User: A leucine on a helix of DsrH, a sulfur relay protein from Shewanella, sits cupped by my nanobody's framework and CDR2.

The target sequence: MILHLIQQSPNQDRALACCLPFVQNHDTIMLLGDSINALLLAEWQNRLQPLNVRMLTVDVQARGLTQRLSHCTQISYQEFVSLSLNHSKVISW

The starting nanobody: ELQLVESGGGLVQAGGSLTVSCAASGRISDAVANGWSRQAPGKERELVAVIYRDDSIEYADTVKGRFTISRDNAKNTLYLQMNSLKPEDTAMYYCAAIRRGSEIKFYWGQGTQVTVSG

Structure prediction before any mutation:
Amino acid sequence: MILHLIQQSPNQDRALACCLPFVQNHDTIMLLGDSINALLLAEWQNRLQPLNVRMLTVDVQARGLTQRLSHCTQISYQEFVSLSLNHSKVISW
Amino acid sequence: ELQLVESGGGLVQAGGSLTVSCAASGRISDAVANGWSRQAPGKERELVAVIYRDDSIEYADTVKGRFTISRDNAKNTLYLQMNSLKPEDTAMYYCAAIRRGSEIKFYWGQGTQVTVSG
């Protein structure tokens, strides 16, 4: 199980695009900061839909996206730390 | 680059106690979280204990009441006191630090082996 960290939006770099081919069934994609903006784009909504995606509630709130992303799995910072420590590997893209 | 080195592992009888330590090359008080994970042969790595910058603590249910995490910020050292050890606690124990700057970064030690014999 690998935790994939994405911290920039797709229009800032290619991290998310480069990450996707390496995501396995039991892996998790953690969207941090501006990367949650990917989910405002139909292309990325479709590409991420079948995957285990998590984001921070504080990042959603800070960007005014509470209603727009209410259907997404959001976690606390403490839950993110616990998730990270339960994965065999954490890769920052 | 923060470096973490675990020590204090070894062989111990079931019911016994052991303390493992993690020496950091820099300030651990700068971390948003410090913690211990473990990995037994053939199993996934699992959280053992986390201490946050505000001194709040989380334990895995399997160790709650038996293990105690602590840290000494002056010595840049993280501790895990393990009491009432069971064979199921046999694992490689890894120290971790999580720092938040412009990006979040994870630092791991190489691990120290704890073996609880029957």

How do they meet?

Expert: Every structure and outcome here is computed by a model, so it is plausible but untested. Numbering runs sequentially along each chain, without an antibody scheme. That leucine, target L85, lies against binder L47, V50 and W108, while binder S37 hydrogen-bonds to its backbone. CDR2 also covers target Q78, V81 and S82, and CDR3 reaches target Q7, Y77, F80 and V90.

User: The first round mutates the binder with Y52→F/I98→V/I104→V. Y52 rests on target Q78 and V81, and I98 grazes Y77 and V81. I104 touches target L32, Y77 and F80, with a backbone hydrogen bond to Q7. Beneficial, detrimental or neutral?

Expert: Beneficial, as predicted, so this becomes the parent, the design that further mutations build on. F52 keeps both contacts, V98 grazes target V81, and V104 retains only F80. Binder R45, S56 and R100 gain contacts with target S88, Q78 and Y77, respectively. Smaller side chains may let the binder settle differently.

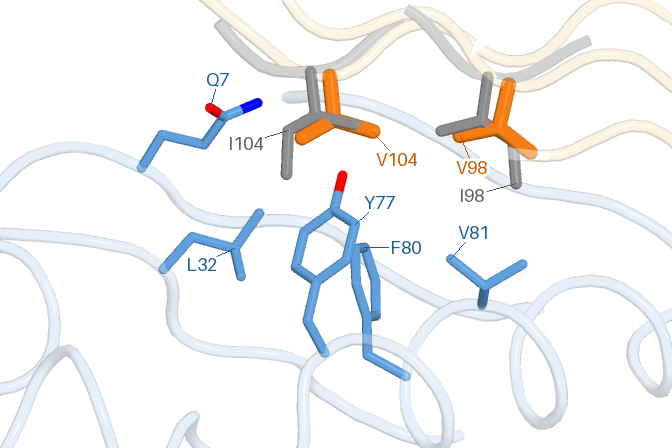
I104→V and I98→V appear with old side chains gray, new ones orange, and target Q7, L32, Y77, F80 and V81 blue. Throughout, dashed lines are the polar contacts of just the one model drawn; the text follows the consensus of the predictions, so the two can differ.

User: What's the verdict on S56→R/V98→L/F106→R? S56 hydrogen-bonds to target Q78, V98 grazes V81, and F106 lies against target L5, F80, S84 and V90.

Expert: Strongly unfavourable, with much weaker predicted binding. No reliable pose emerges. Putting a charged arginine into a largely nonpolar patch is one plausible cause.

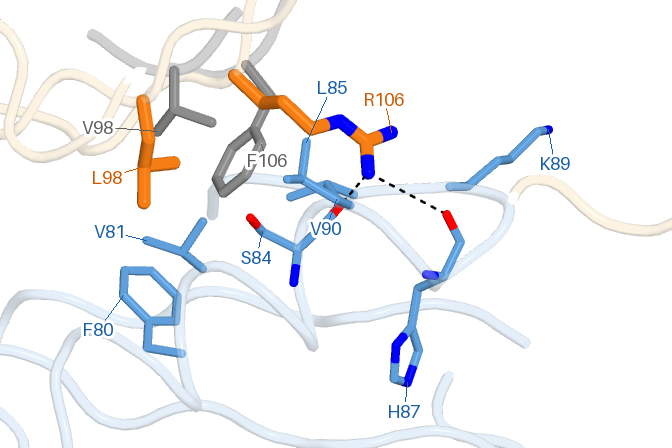
F106→R and V98→L are shown by target F80, V81, S84, L85 and V90.

User: R100 rests on target Y77, and E103 on target Q7. Would R100→Y/E103→L strengthen the grip?

Expert: No, the modelled grip weakens. Both replacements keep the same partners, so the contacts leave the loss unexplained.

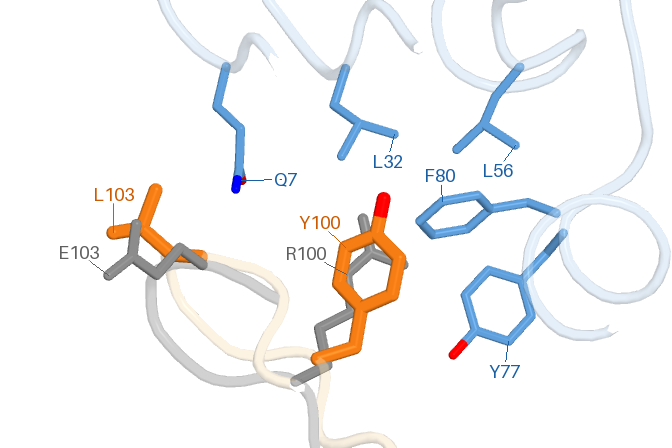
R100→Y and E103→L are shown by target Q7 and Y77.

User: F52 covers target Q78 and V81, and E58 hydrogen-bonds to target S82. Which label fits F52→I/E58→D?

Expert: Severely detrimental in the prediction. The binder has no dependable placement. Isoleucine lacks the flat ring and aspartate has less reach, and either could loosen CDR2.

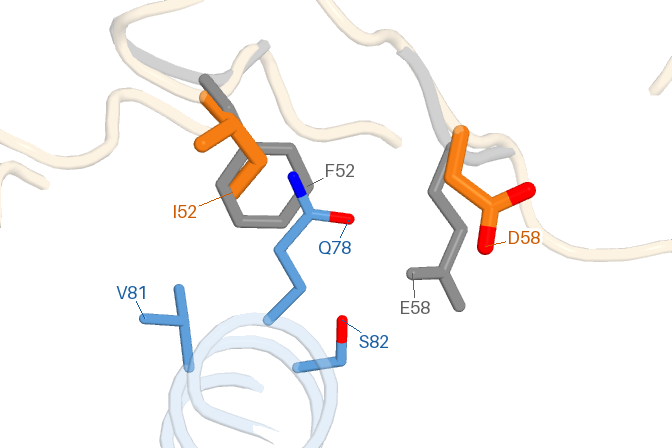
F52→I and E58→D are laid onto the parent's pose beside target Q78, V81 and S82.

User: S56 hydrogen-bonds to target Q78, and E103 leans on target Q7. Your verdict on S56→T/E103→Q?

Expert: Favourable: predicted binding improves, making this the parent. Q103 stays on target Q7, T56 only brushes Q78, and binder F106 loses target L5. Those contacts don't explain the gain, though removing a charge might help.

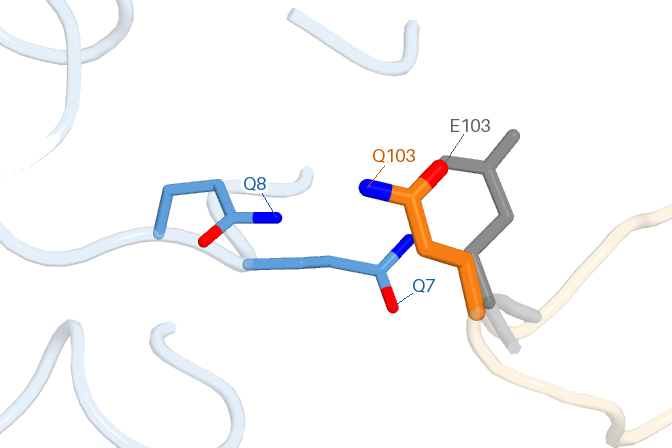
E103→Q is shown by target Q7 and Q8.

User: In this parent, V104 touches target L32 and F80 and makes a backbone hydrogen bond to Q7. F52 still covers target Q78 and V81. Would F52→L/V104→T tighten the hold?

Expert: No, the expected hold is far weaker. The model cannot settle on a pose, perhaps because the ring is gone or because threonine brings a hydroxyl to nonpolar neighbours.

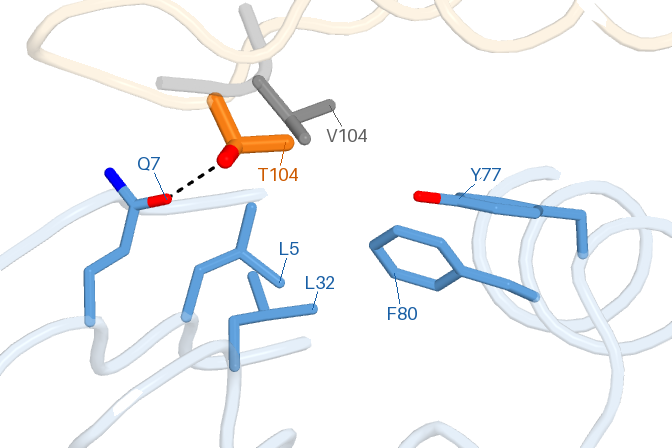
V104→T is shown by target Q7, L32 and F80.

User: F52→A/Q103→N/V104→Q changes those same two residues, plus Q103, which rests on target Q7. Helpful, harmful or neutral?

Expert: Very harmful, by prediction. No convincing complex forms. Alanine probably leaves target V81 less covered, while glutamine may be too polar for target F80.

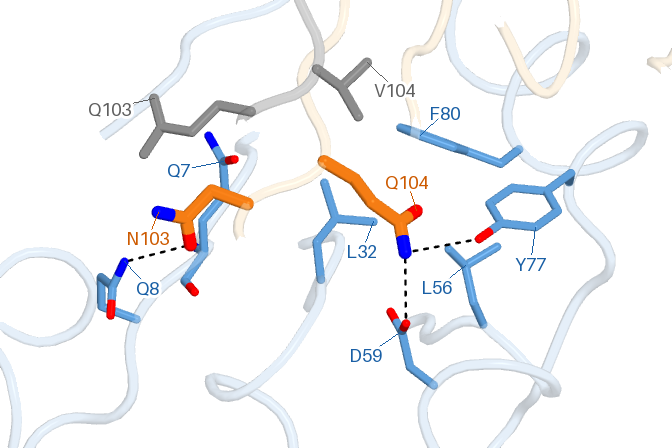
V104→Q and Q103→N are shown by target Q7, L32, Y77 and F80.

User: How does F52→H/R100→I fare? F52 lies on target Q78 and V81, and R100 on target Y77.

Expert: Unfavourably, with far weaker computed binding. Both replacements keep their partners and binder A33 gains target V81. However, backbone hydrogen bonds from R45 to target S88 and from V104 to target Q7 disappear, as does L47's packing against target N86. Histidine may be too polar a ring here.

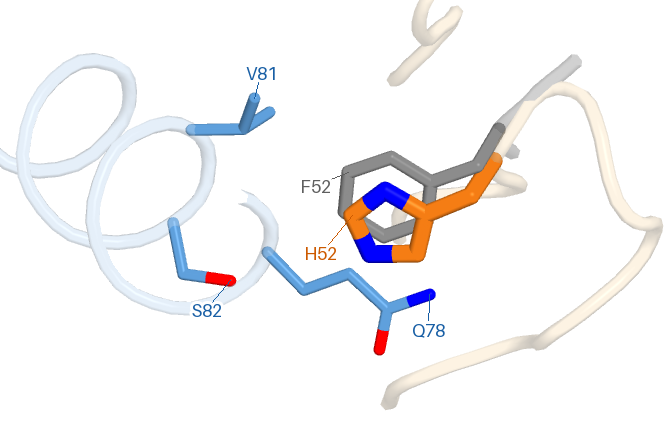
F52→H is shown by target Q78, V81 and S82.

User: V50 touches target L85, E58 hydrogen-bonds to target S82, and Q103 meets target Q7. Would V50→L/E58→L/Q103→Y strengthen binding?

Expert: No, predicted binding falls sharply. L50 spreads over target V81, S82 and L85, and Y103 adds a hydrogen bond to target Q8, but L58 merely skims S82. Losing the serine bond or crowding the helix may outweigh the added contacts.

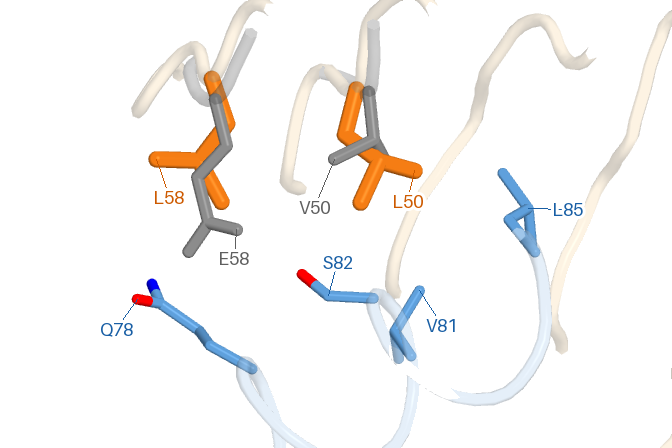
V50→L and E58→L are shown by target Q78, V81, S82 and L85.

User: Choose a label for R100→D/V104→L. R100 rests on target Y77, while V104 touches target L32 and F80 and has its backbone bond to Q7.

Expert: Detrimental, in the model. D100 hardly reaches target Y77, and L104 keeps only F80. Binder D54 and V98 gain contacts with target Q78 and L85, but V32 leaves target Y77 and Q103 leaves Q7. CDR3 may sit less well as a result.

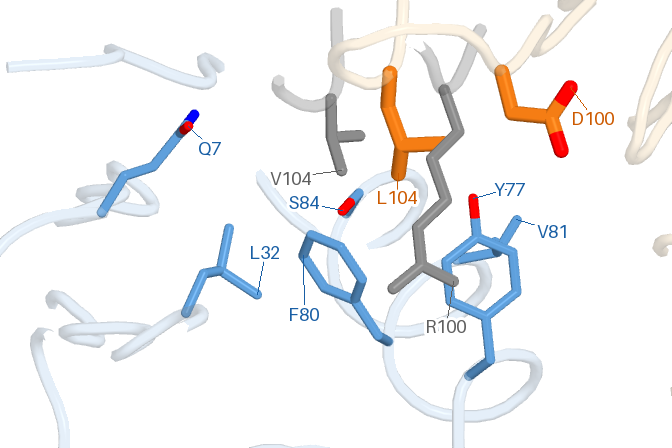
V104→L and R100→D are shown by target Q7, L32, Y77 and F80.

User: R100 meets target Y77, Q103 meets Q7, and F106 covers target F80, S84 and V90. What's the verdict on R100→I/Q103→N/F106→S?

Expert: Unfavourable, with a large predicted loss. The placement becomes uncertain. A small polar serine may leave the nonpolar patch bare, although the other mutations could contribute.

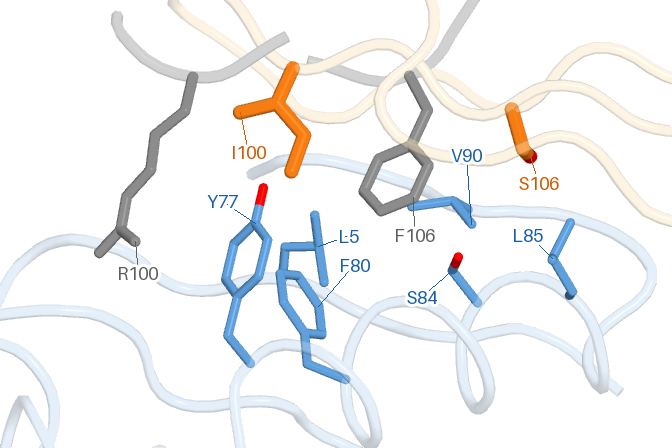
F106→S and R100→I are shown by target Y77, F80, S84 and V90.

User: D54 and T56 both brush target Q78, and F106 sits on target F80, S84 and V90. Would D54→Y/T56→Y/F106→M improve the grip?

Expert: No, the computed grip is much weaker. The binder shifts, and none of the new residues holds a stable contact. Framework contacts with target M1, S82 and S88 also go. The bulky tyrosines or the flexible methionine may unseat it.

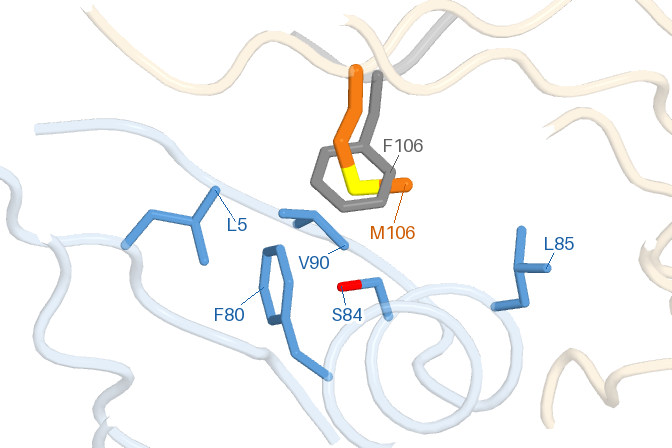
F106→M is shown by target F80, S84 and V90.

User: R100→S/F106→M replaces the arginine on target Y77 and that same phenylalanine. Beneficial, detrimental or neutral?

Expert: Heavily detrimental, the model predicts. It finds no trustworthy pose. Methionine is shared with the previous round, which casts suspicion on it without isolating it.

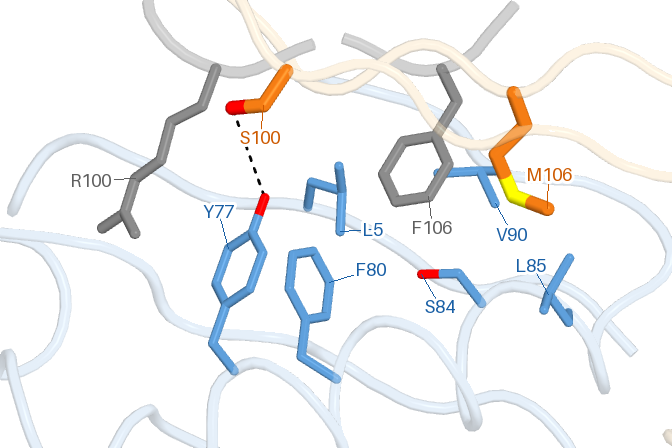
F106→M and R100→S are shown by target Y77, F80, S84 and V90.

User: And the verdict on R100→D/F106→V, starting from those same contacts?

Expert: Favourable: modelled binding improves, and this becomes the parent. D100 hydrogen-bonds to target Y77, while V106 only skims target S84, L85 and V90. V98 gains target L85, and Q103 bonds to target S92, although framework hydrogen bonds to S88 and V32's contact with Y77 are lost. Since R100→D also appears in a losing design, its value may depend on context. Compact valine perhaps lets CDR3 reseat.

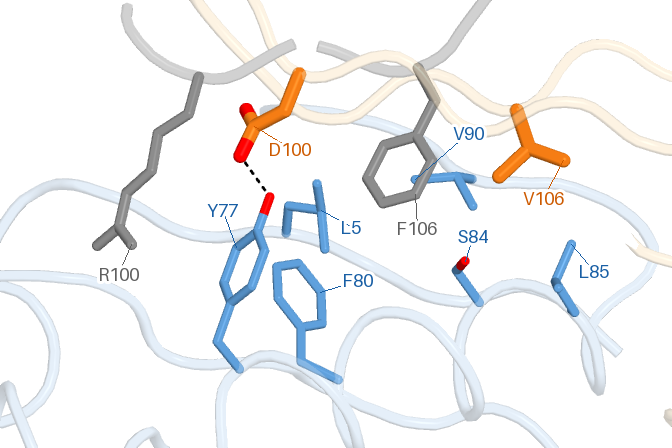
F106→V and R100→D are shown by target Y77, S84, L85 and V90.

User: A96 grazes target L85, V98 rests on target V81 and L85, and Q103 bonds to target S92. Would A96→F/V98→I/Q103→M bind more tightly?

Expert: No, it is expected to bind far more weakly. No credible pose remains. Added bulk probably crowds target L85, and methionine cannot replace glutamine's hydrogen bonding.

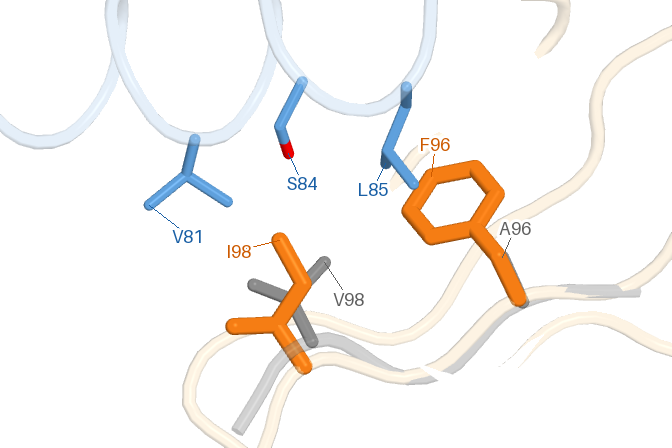
V98→I and A96→F are laid onto the parent's pose beside target V81, S84 and L85.

User: V50 touches target L85, and D100 hydrogen-bonds to target Y77. Which label suits V50→M/D100→M?

Expert: Detrimental, by a wide predicted margin. M50 extends across target V81, S82 and L85, as leucine does, and M100 touches Y77 without the bond. Crowding, the lost bond or both could be responsible.

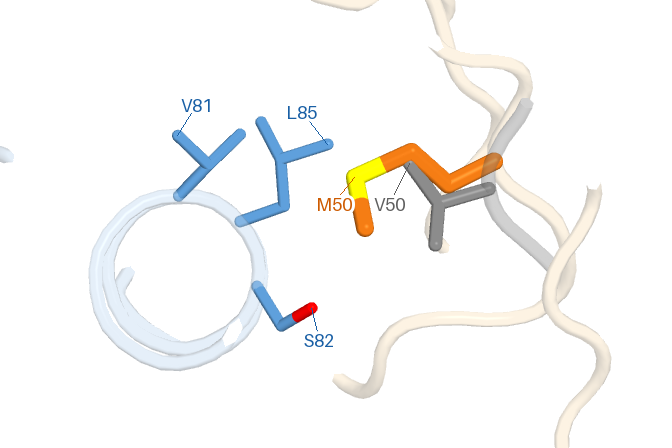
V50→M is shown by target V81, S82 and L85.

User: F52 covers target Q78 and V81, D54 brushes Q78, and S102 brushes target Q7. Your verdict on F52→Y/D54→L/S102→V?

Expert: Unfavourable, with much weaker binding predicted. Y52 keeps the packing and adds hydrogen bonds to target S82 and the Q78 backbone. L54 has no lasting contact, and V102 still grazes target Q7. The contacts don't account for so large a drop.

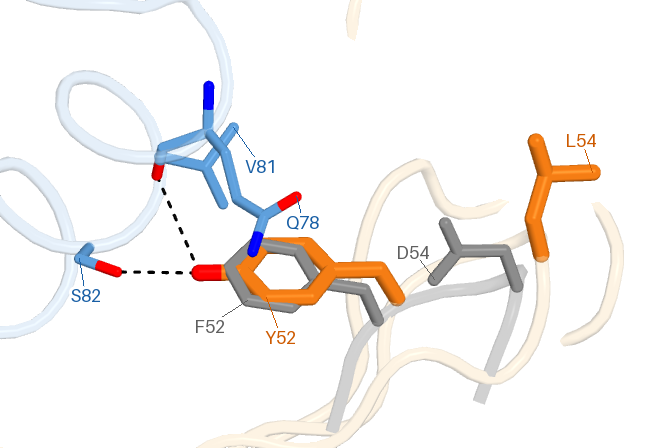
F52→Y and D54→L are shown by target Q78, V81 and S82.

User: G35 in CDR1 has no consistent contact, and S102 just reaches target Q7. Would G35→A/S102→D strengthen the hold?

Expert: No, the modelled hold weakens greatly. D102 still grazes target Q7. A35 now touches target L85, but binder S37 loses its bond to that residue's backbone, and framework packing on target M1 and S88 goes. Even a methyl group may push the helix away.

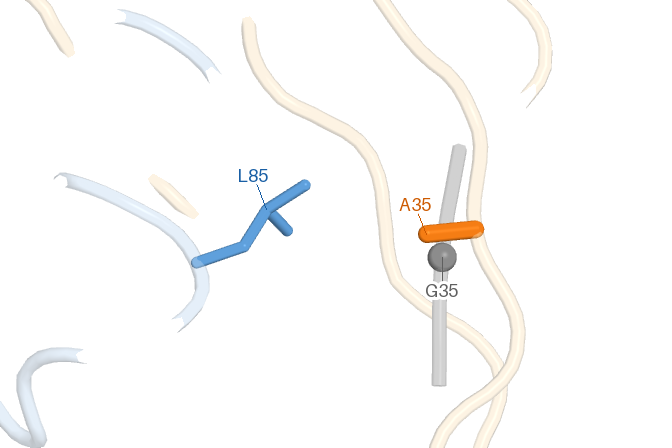
G35→A is shown by target L85.

User: R53 makes no stable contact, and V104 now rests only on target F80. Is R53→K/V104→L beneficial, detrimental or neutral?

Expert: Beneficial in the prediction, and both mutations are kept. K53 stays off the target, while L104 spans target F80 and V90, making it the likelier contributor. The earlier design with V104→L fares worse than its parent but still carries F106, so valine at 106 may leave room for leucine.

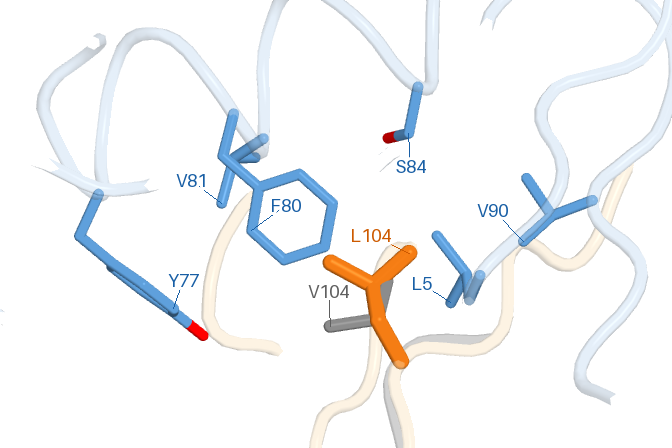
V104→L is shown by target L5, F80 and V90.

User: Which design comes out best overall?

Expert: This last one, with a confidently modelled interface and a predicted standing far above the start. It carries Y52→F/R53→K/S56→T/I98→V/R100→D/E103→Q/I104→L/F106→V.

Its sequence: ELQLVESGGGLVQAGGSLTVSCAASGRISDAVANGWSRQAPGKERELVAVIFKDDTIEYADTVKGRFTISRDNAKNTLYLQMNSLKPEDTAMYYCAAVRDGSQLKVYWGQGTQVTVSG

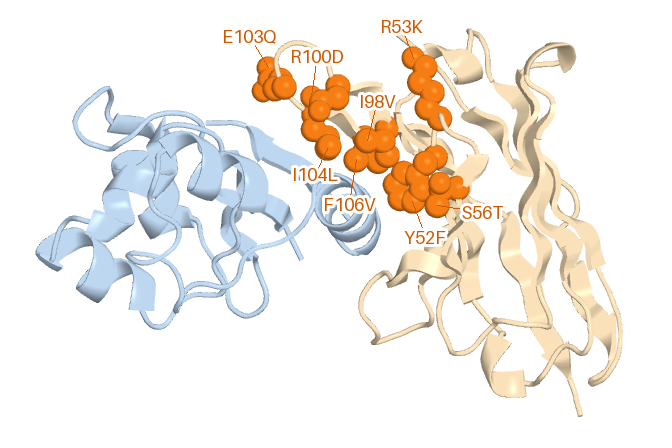
The final complex shows the target in pale blue and the binder in pale orange, with side chains that differ from the start as orange spheres.

User: What does this target want from a binder?

Expert: The predictions favour a snug nonpolar cradle for target L85, built from binder L47, V50, V98 and W108, with small residues at 35 and 96. Framework hydrogen bonds surround it: S37, E44 and W108 reach the backbones of target L85, M1 and S88, respectively, and L47 makes a backbone bond to target N86.

In the loops, they favour phenylalanine at 52 over target Q78 and V81, and leucine at 104 on target F80 and V90, paired with compact valine at 106. Polar side chains suit the target's hydroxyls, with binder E58 bonding to S82, D100 to Y77 and Q103 to S92.

Every round combines mutations, so these preferences are inferences. The predictions argue against extra bulk around target L85, nonaromatic or more polar replacements for F52, polar residues at 104 or 106, and methionine at 106. They also warn against adding packing at the cost of an existing hydrogen bond from binder S37, E58 or D100.